# Substitutions in a minibinder against a PTS EIIA type-4 domain

The target was a PTS EIIA type-4 domain-containing protein from Eubacteriales, and the sequence used may represent a single domain of it. The binder was a 71-residue helical miniprotein. All structures and binding effects were predicted in silico, and none was measured.

Target sequence: MHMRTVILASHGHLASGMKNTVEMILGEQEALKAFDAYTTPECNVHDTLEAMLRQSDGECVIVTDVLGGSVNKEAVVFAAQPGVRVITGMNLTLVATLLTEEELPLDELVRTGIAEAQASIQQPEFVSKEEDF

Starting binder: MSEAERRAYEREAARLQKEMIPLFRRLMHLGIGPKQSGLSNREWARQFDAVGDEYERVRAAYFATKAKLAQ

Computed backbone of the complex, before any changes:
């Protein structure tokens, strides 16, 4: 079994809130870690992410809140490391996919997670009587 | 609670968690609606309700089991 960690990193409490919601839906997830950036005056995003990566054995996917935001900018420097990927646009379907598709190779997991997340953001459409035919 | 009882509850919780995953994934895929699921409105509603009911039953059992471990 390949060890894999999902790190949620956000401005404020979005990351811990997402972890809570995911675990209400899927049960406890040991592989899921949350970092709520800028919630203390001594917060250092780079150093915190670096420490979390050092504590992880194996592959890691970092999910940030906002594309181009300061948390995302600090996270992307770690994408140069083998086995580390960064995705932005924190989304519950994305996180659930990353946690539950344990057998996918890392690059396929990232692609599938993004595709599933994008598909999950929509207005459901119903079949009209005319289209039923 | 004995250690054997605790381990039995831990195994049951793990089993229920593994059962929840495919049910939740079916709900995610059904959640895109009947048109994109390739189903009639009636068949979609029937499947969505049936899978949802089973998922909630399994999830409730999971958290009831976890509650026993917390005592």

The site on the target comprised a helix end and loop spanning E23 to Q29, a mostly helical surface from T93 to E101, and a helix bearing E116, A119 and S120 that led into a loop near the C-terminus. Both binder helices faced this site. Each round applied its substitutions to the running best and was compared with it.

## Round 1: N41→D

In the N41→D variant, the predicted interaction with the target was strengthened. N41, in binder helix 2, had packed against target F126 and V127 and hydrogen-bonded to the V127 backbone, whereas aspartate kept only the V127 packing. Binder R25 gained contact with target T100, but P34 came away from target E125 and F126, and K35 lost its backbone hydrogen bond to E125. These changes, mostly losses, did not explain the improvement. The variant became the running best.

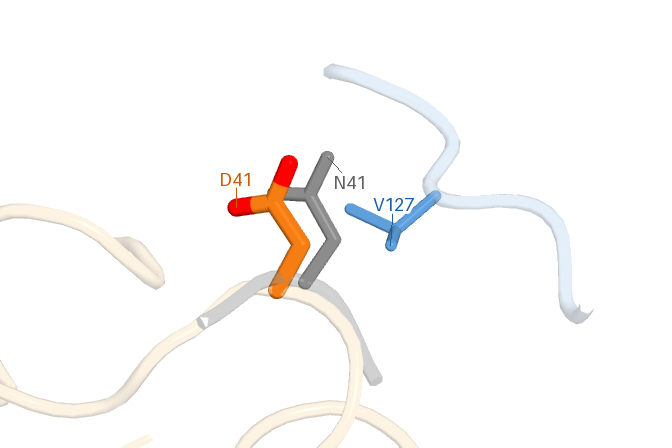
N41→D near target V127, with the old binder overlaid on the new pose, the old side chain in gray, the new one in orange and the target residue in blue. In every panel, a dashed line is a polar contact in that particular model; a bond that most other predictions lack is treated as absent in the text.

## Round 2: M20→G

With M20→G, the binder was expected to bind the target less avidly. The methionine, in helix 1, had rested on target L26, and glycine made no lasting contact. Removing the side chain probably cost hydrophobic burial, and glycine may also have destabilized the helix. M20 was retained.

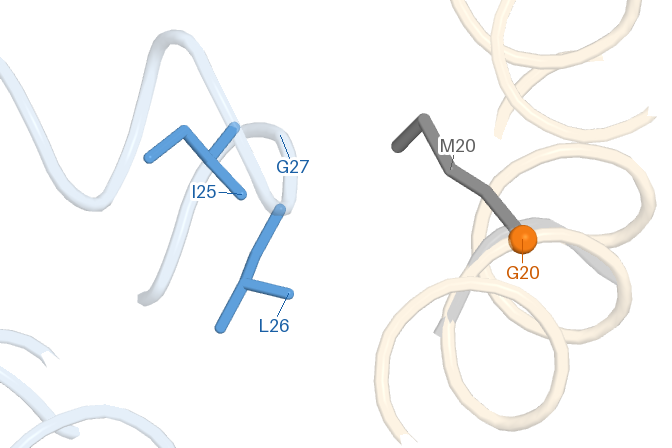
M20→G beside target I25, L26 and G27.

## Round 3: R59→W

Should R59→W be adopted, the model indicated, the target would be held more weakly. Like the arginine it replaced in helix 2, tryptophan hydrogen-bonded to the backbone of target M24. Binder I21 also gained packing on target L26, and I32 on target E116 and S120. The contacts therefore did not account for the decline, although arginine's charge or flexibility may have mattered. The substitution was dropped.

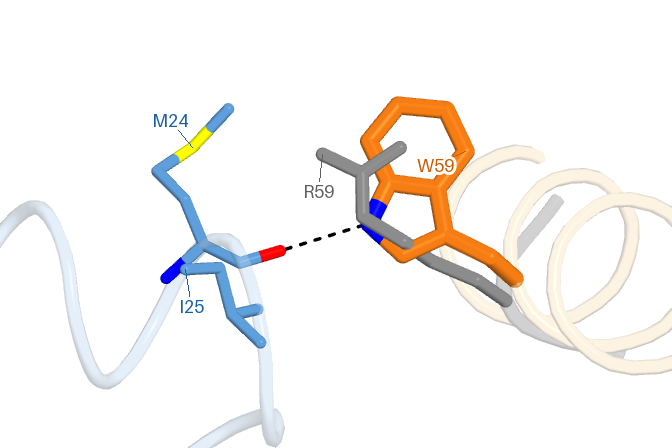
R59→W beside target M24 and I25.

## Round 4: I32→L

Per the model, I32→L probably did not alter affinity for the target. In helix 1, the backbone of I32 had hydrogen-bonded to target Q122, while leucine instead packed against target A119. Binder D41 lost its contact with target V127. The position appeared to accept either of these equally sized aliphatic side chains, and the running best was unchanged.

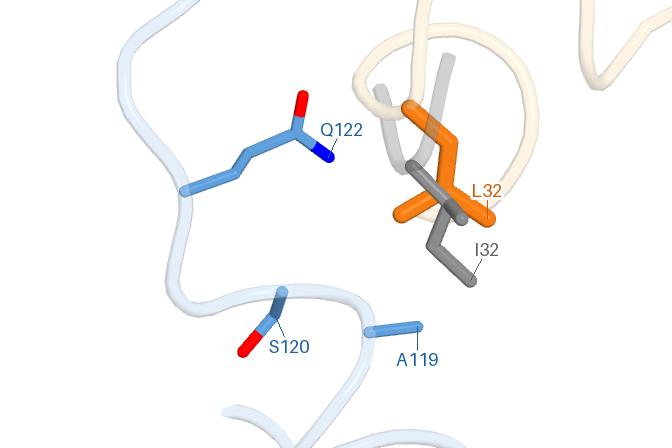
I32→L with target A119, S120 and Q122.

## Round 5: I21→H

In the I21→H variant, the computed interaction was essentially preserved. Histidine kept the packing that this helix 1 position had made on target T100. It added packing on target L26 and hydrogen bonds to the L26 backbone and Q29, while binder I32 reached target E116. The new polar contacts may only have repaid the cost of stripping water from the imidazole ring. I21 was kept.

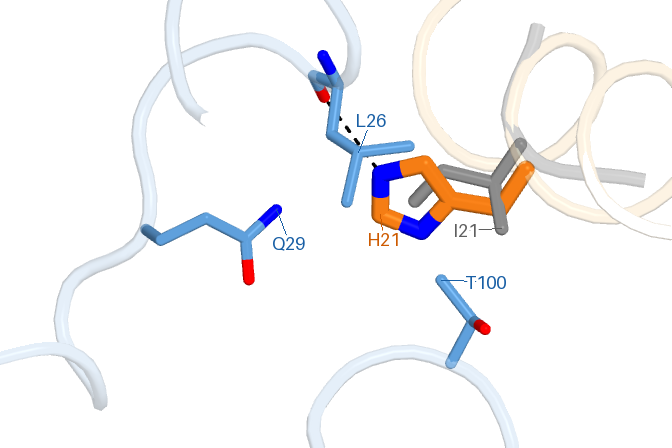
I21→H with target L26, Q29 and T100.

## Round 6: Q17→M

With Q17→M, modelling suggested less avid binding. The glutamine, in helix 1, had hydrogen-bonded to the backbone of target L26 and E28. Methionine merely lay against target G27 and E28, and binder D41 lost contact with target V127. Exposed loop backbone offers polar groups that an amide can satisfy far better than a thioether, which probably explained the decline. Q17 was retained.

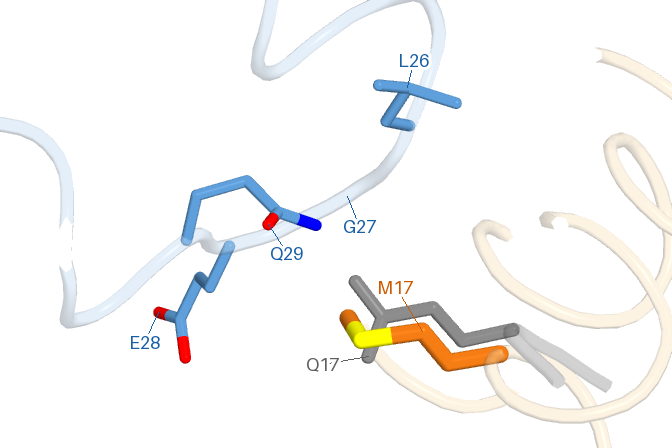
Q17→M against target L26, G27, E28 and Q29.

## Round 7: P34→L

On adoption of P34→L, the target was predicted to be held more tightly. The proline, in helix 1, had only grazed target V127, and leucine had no persistent target contact. Binder I32 gained packing on target E116, while D41 lost it on target V127. The benefit was thus probably indirect: proline lacks a backbone NH and restricts the chain, so its replacement may have let this segment settle differently. The variant became the running best, carrying D41 and L34.

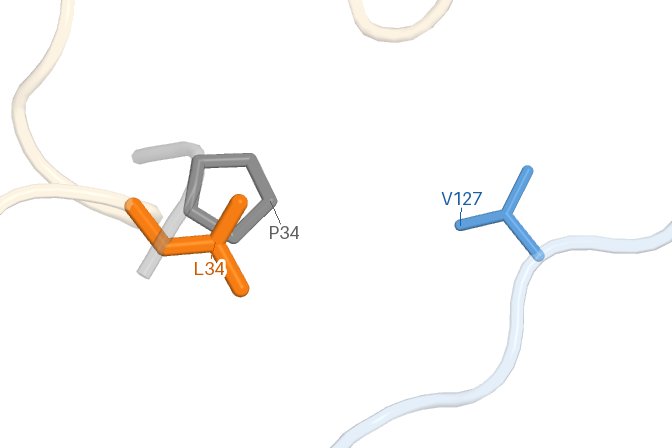
P34→L near target V127.

## Round 8: R59→L

According to the model, R59→L probably lowered affinity. Leucine could not reproduce arginine's hydrogen bond to the target M24 backbone and only brushed M24 and I25. New packing of binder F24 on target A96 did not compensate. Together with round 3, this suggested that the position needed a long, flexible, charged donor more than hydrophobic bulk. R59 was kept.

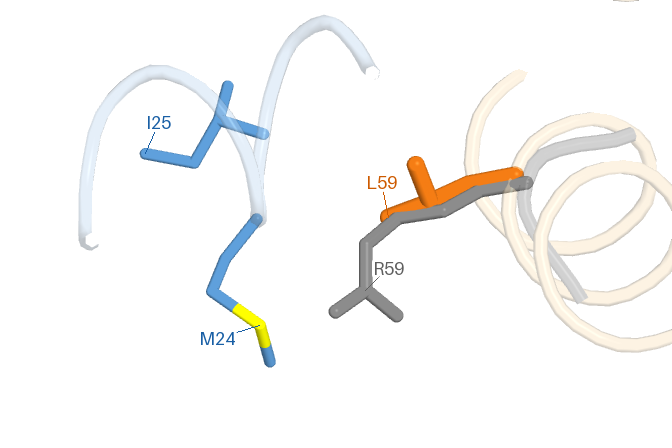
R59→L beside target M24 and I25.

## Round 9: A45→Q

In the A45→Q variant, the modelled interaction remained about the same. Neither alanine nor glutamine at this helix 2 position engaged the target consistently. Both residues suit a helix, and the longer side chain apparently found no partner. The running best was unchanged.

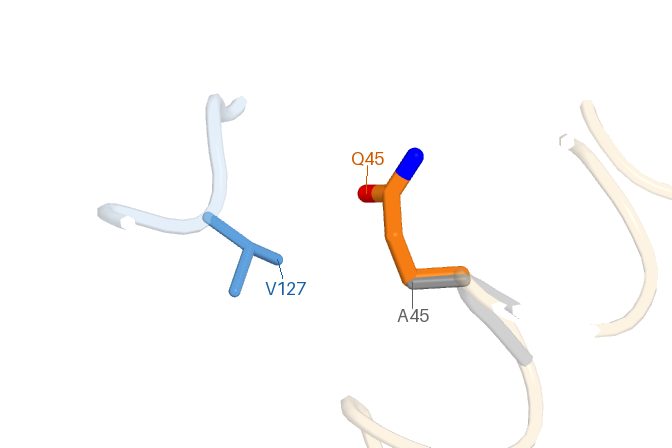
A45→Q near target V127.

## Round 10: I32→V/Y62→K

With I32→V/Y62→K, the binder was predicted to bind far less avidly. In the running best, I32 packed on target E116, A119 and S120, and the shorter valine no longer reached E116. Y62, in helix 2, had covered target G27 and hydrogen-bonded to the E28 backbone; lysine exchanged both interactions for a salt bridge with E28. Binder Q17 also lost its bond to that backbone, although F24 gained packing on target A96 and A45 on target V127.

An exposed salt bridge may have been a poor substitute for a ring lying over glycine, but the effects of the two substitutions could not be separated. Neither was carried forward.

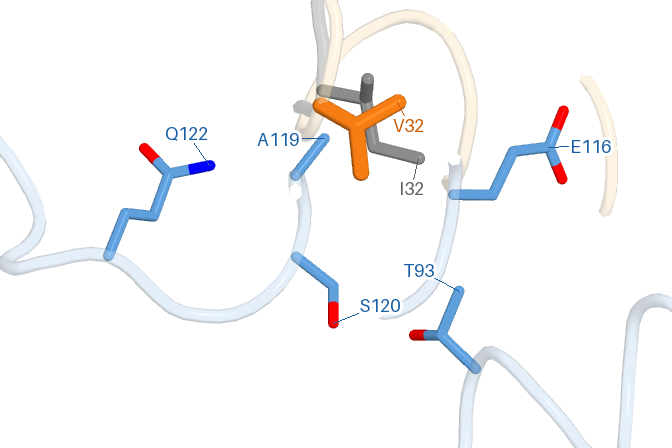
I32→V with target T93, E116, A119, S120 and Q122.

## Round 11: R59→F/Y62→F

Were R59→F/Y62→F adopted, the target would be expected to be held much more weakly. F59 lost the hydrogen bond to the target M24 backbone and made only marginal contact there. F62 still covered target G27 but lacked the hydroxyl needed to bond to the E28 backbone. Binder F63 also came off target M24.

New packing of binder Q17, I21 and W44, on target G27, L26 and V127 respectively, did not offset these losses. Removing polar anchors from helix 2 was a plausible cause, though each substitution's share was unknown. Both were dropped.

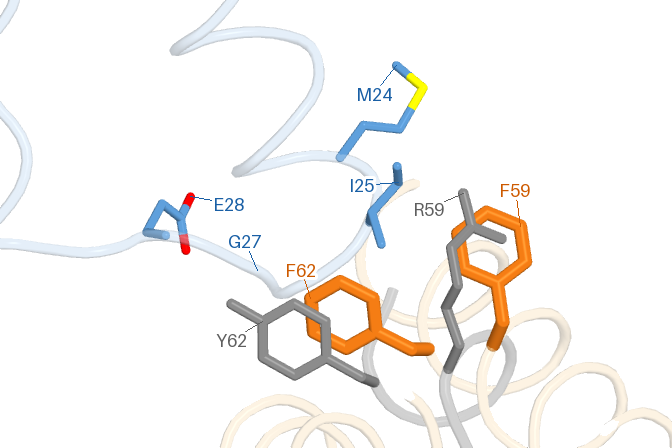
R59→F/Y62→F with target M24, I25, G27 and E28.

## Round 12: R25→V

Per the model, R25→V probably left affinity about where it was. The arginine, in helix 1, had formed salt bridges with target E101 and E116, hydrogen-bonded to T97 and T100, and packed on T100 and E101. Valine kept only the T100 packing, while binder I21 gained contact with target L26. The polar network may have contributed little net energy, because such groups also interact well with water. With no predicted gain, R25 stayed.

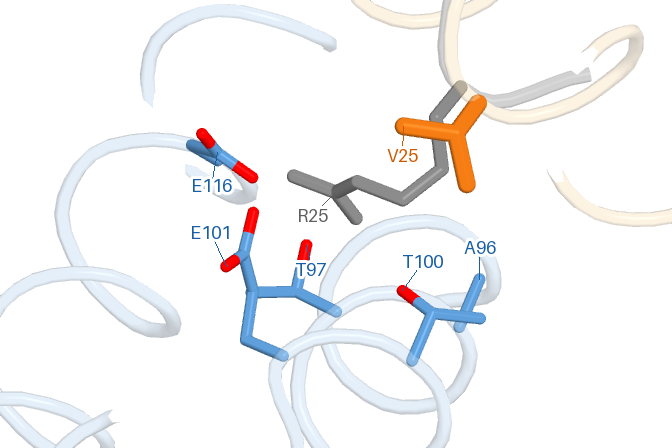
R25→V with target A96, T97, T100, E101 and E116.

## Round 13: L34→R/D49→E

In the L34→R/D49→E variant, the interaction was computed to be stronger. Neither original residue had maintained contact with the target. R34 formed a salt bridge with target E125 and packed on V127, while E49, in helix 2, lay against target K129 and paired with its charge. Binder D41 and W44 also gained packing on target V127.

Long side chains of complementary charge appeared to secure the target's C-terminal loop, although neither substitution could be credited alone. The variant became the running best, carrying R34, D41 and E49.

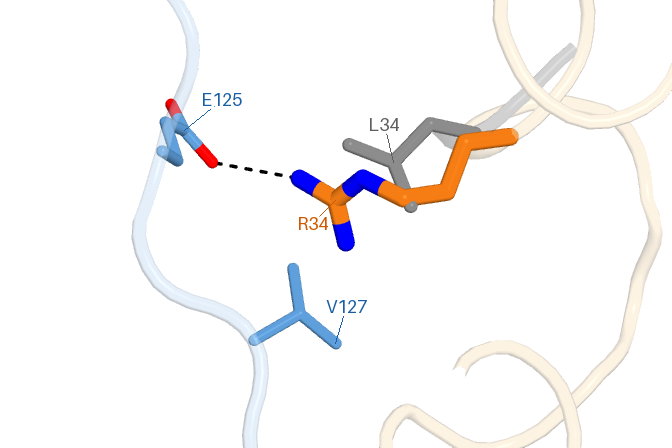
L34→R with target E125 and V127.

## Round 14: I32→A/E49→R

With I32→A/E49→R, less avid binding was predicted. Alanine kept contact with target A119 but not with E116 or S120. R49 lost the packing and salt bridge with target K129, as might be expected between like charges. Binder R34 also disengaged from target E125 and V127, and D41 from V127.

Binder M28 and K66 gained packing on target A96 and E28, respectively. Reduced packing at position 32, charge reversal at position 49, or both could have caused the decline. The pair was not kept.

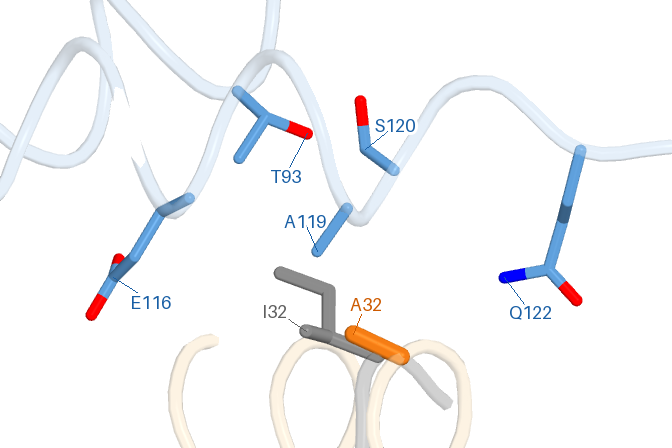
I32→A with target T93, E116, A119, S120 and Q122.

## Round 15: G31→A

Should G31→A be adopted, the model indicated, the target would be held about equally tightly. The glycine backbone, in helix 1, had hydrogen-bonded to target Q122, which alanine scarcely touched. Binder E49 also lost its packing on target K129. Alanine's greater helix propensity may have balanced these losses. The running best was unchanged.

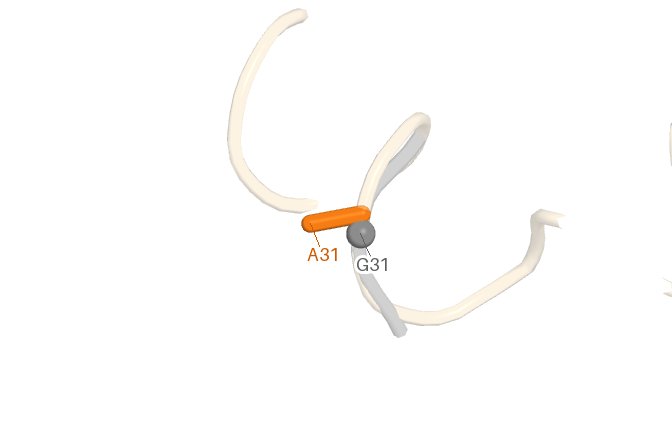
G31→A, with no target residue close enough to be drawn.

## Round 16: R59→I

According to the model, R59→I probably lowered affinity sharply. Isoleucine packed against target I25 but gave up the hydrogen bond to the M24 backbone. Every replacement tried at this position was uncharged and more hydrophobic, and every such variant fared worse, including the tryptophan variant that kept the bond. Arginine's combination of reach, charge and hydrogen bonding therefore seemed to be what suited this helix end. R59 was retained.

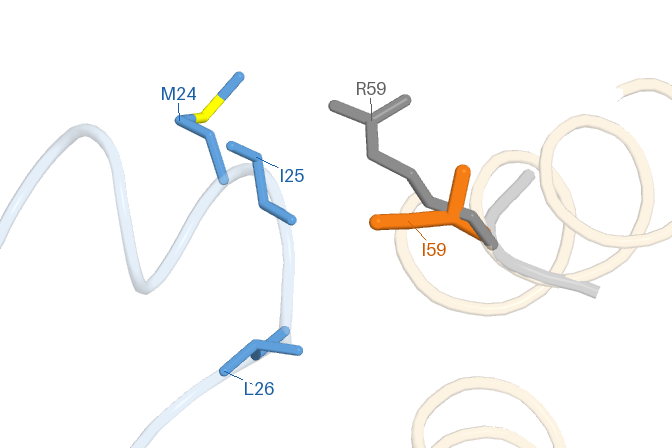
R59→I with target M24, I25 and L26.

## Final design and interface preferences

The best design overall came from round 13 and differed from the start by P34→R/N41→D/D49→E. It was predicted to bind far better than the starting binder, and its interface was modelled with confidence.

Final binder: MSEAERRAYEREAARLQKEMIPLFRRLMHLGIGRKQSGLSDREWARQFEAVGDEYERVRAAYFATKAKLAQ

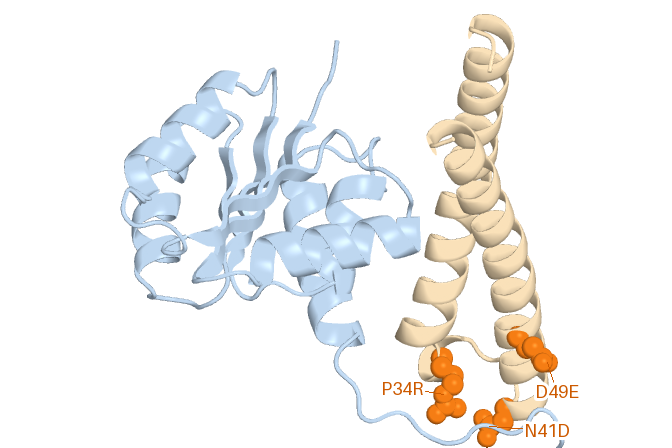
The whole final complex, with the target in pale blue, the binder in pale orange and the side chains that differ from the start as orange spheres.

The predictions favored polar side chains that reach the backbone of target M24 to E28. Binder R59 and Q17 had the clearest support, while the case for Y62 rested on paired substitutions. Beside these anchors, binder M20 supplied hydrophobic packing on target L26 that appeared worth keeping. Binder F24, Y55 and F63 also contacted this segment but were never varied.

At the target's C-terminal loop, the predictions favored D41 in the binder, along with R34 and E49, introduced together, opposite target E125 and K129. Near target A119, binder position 32 accepted isoleucine or leucine. Binder positions 21, 25, 31 and 45 each tolerated the replacement tried, even where contacts changed considerably.

The models argued against hydrophobic replacements for binder Q17 or R59, glycine at position 20 and proline at position 34. Less certainly, because these changes came in pairs, they also disfavored replacing Y62, shortening residue 32 or placing a positive charge opposite target K129.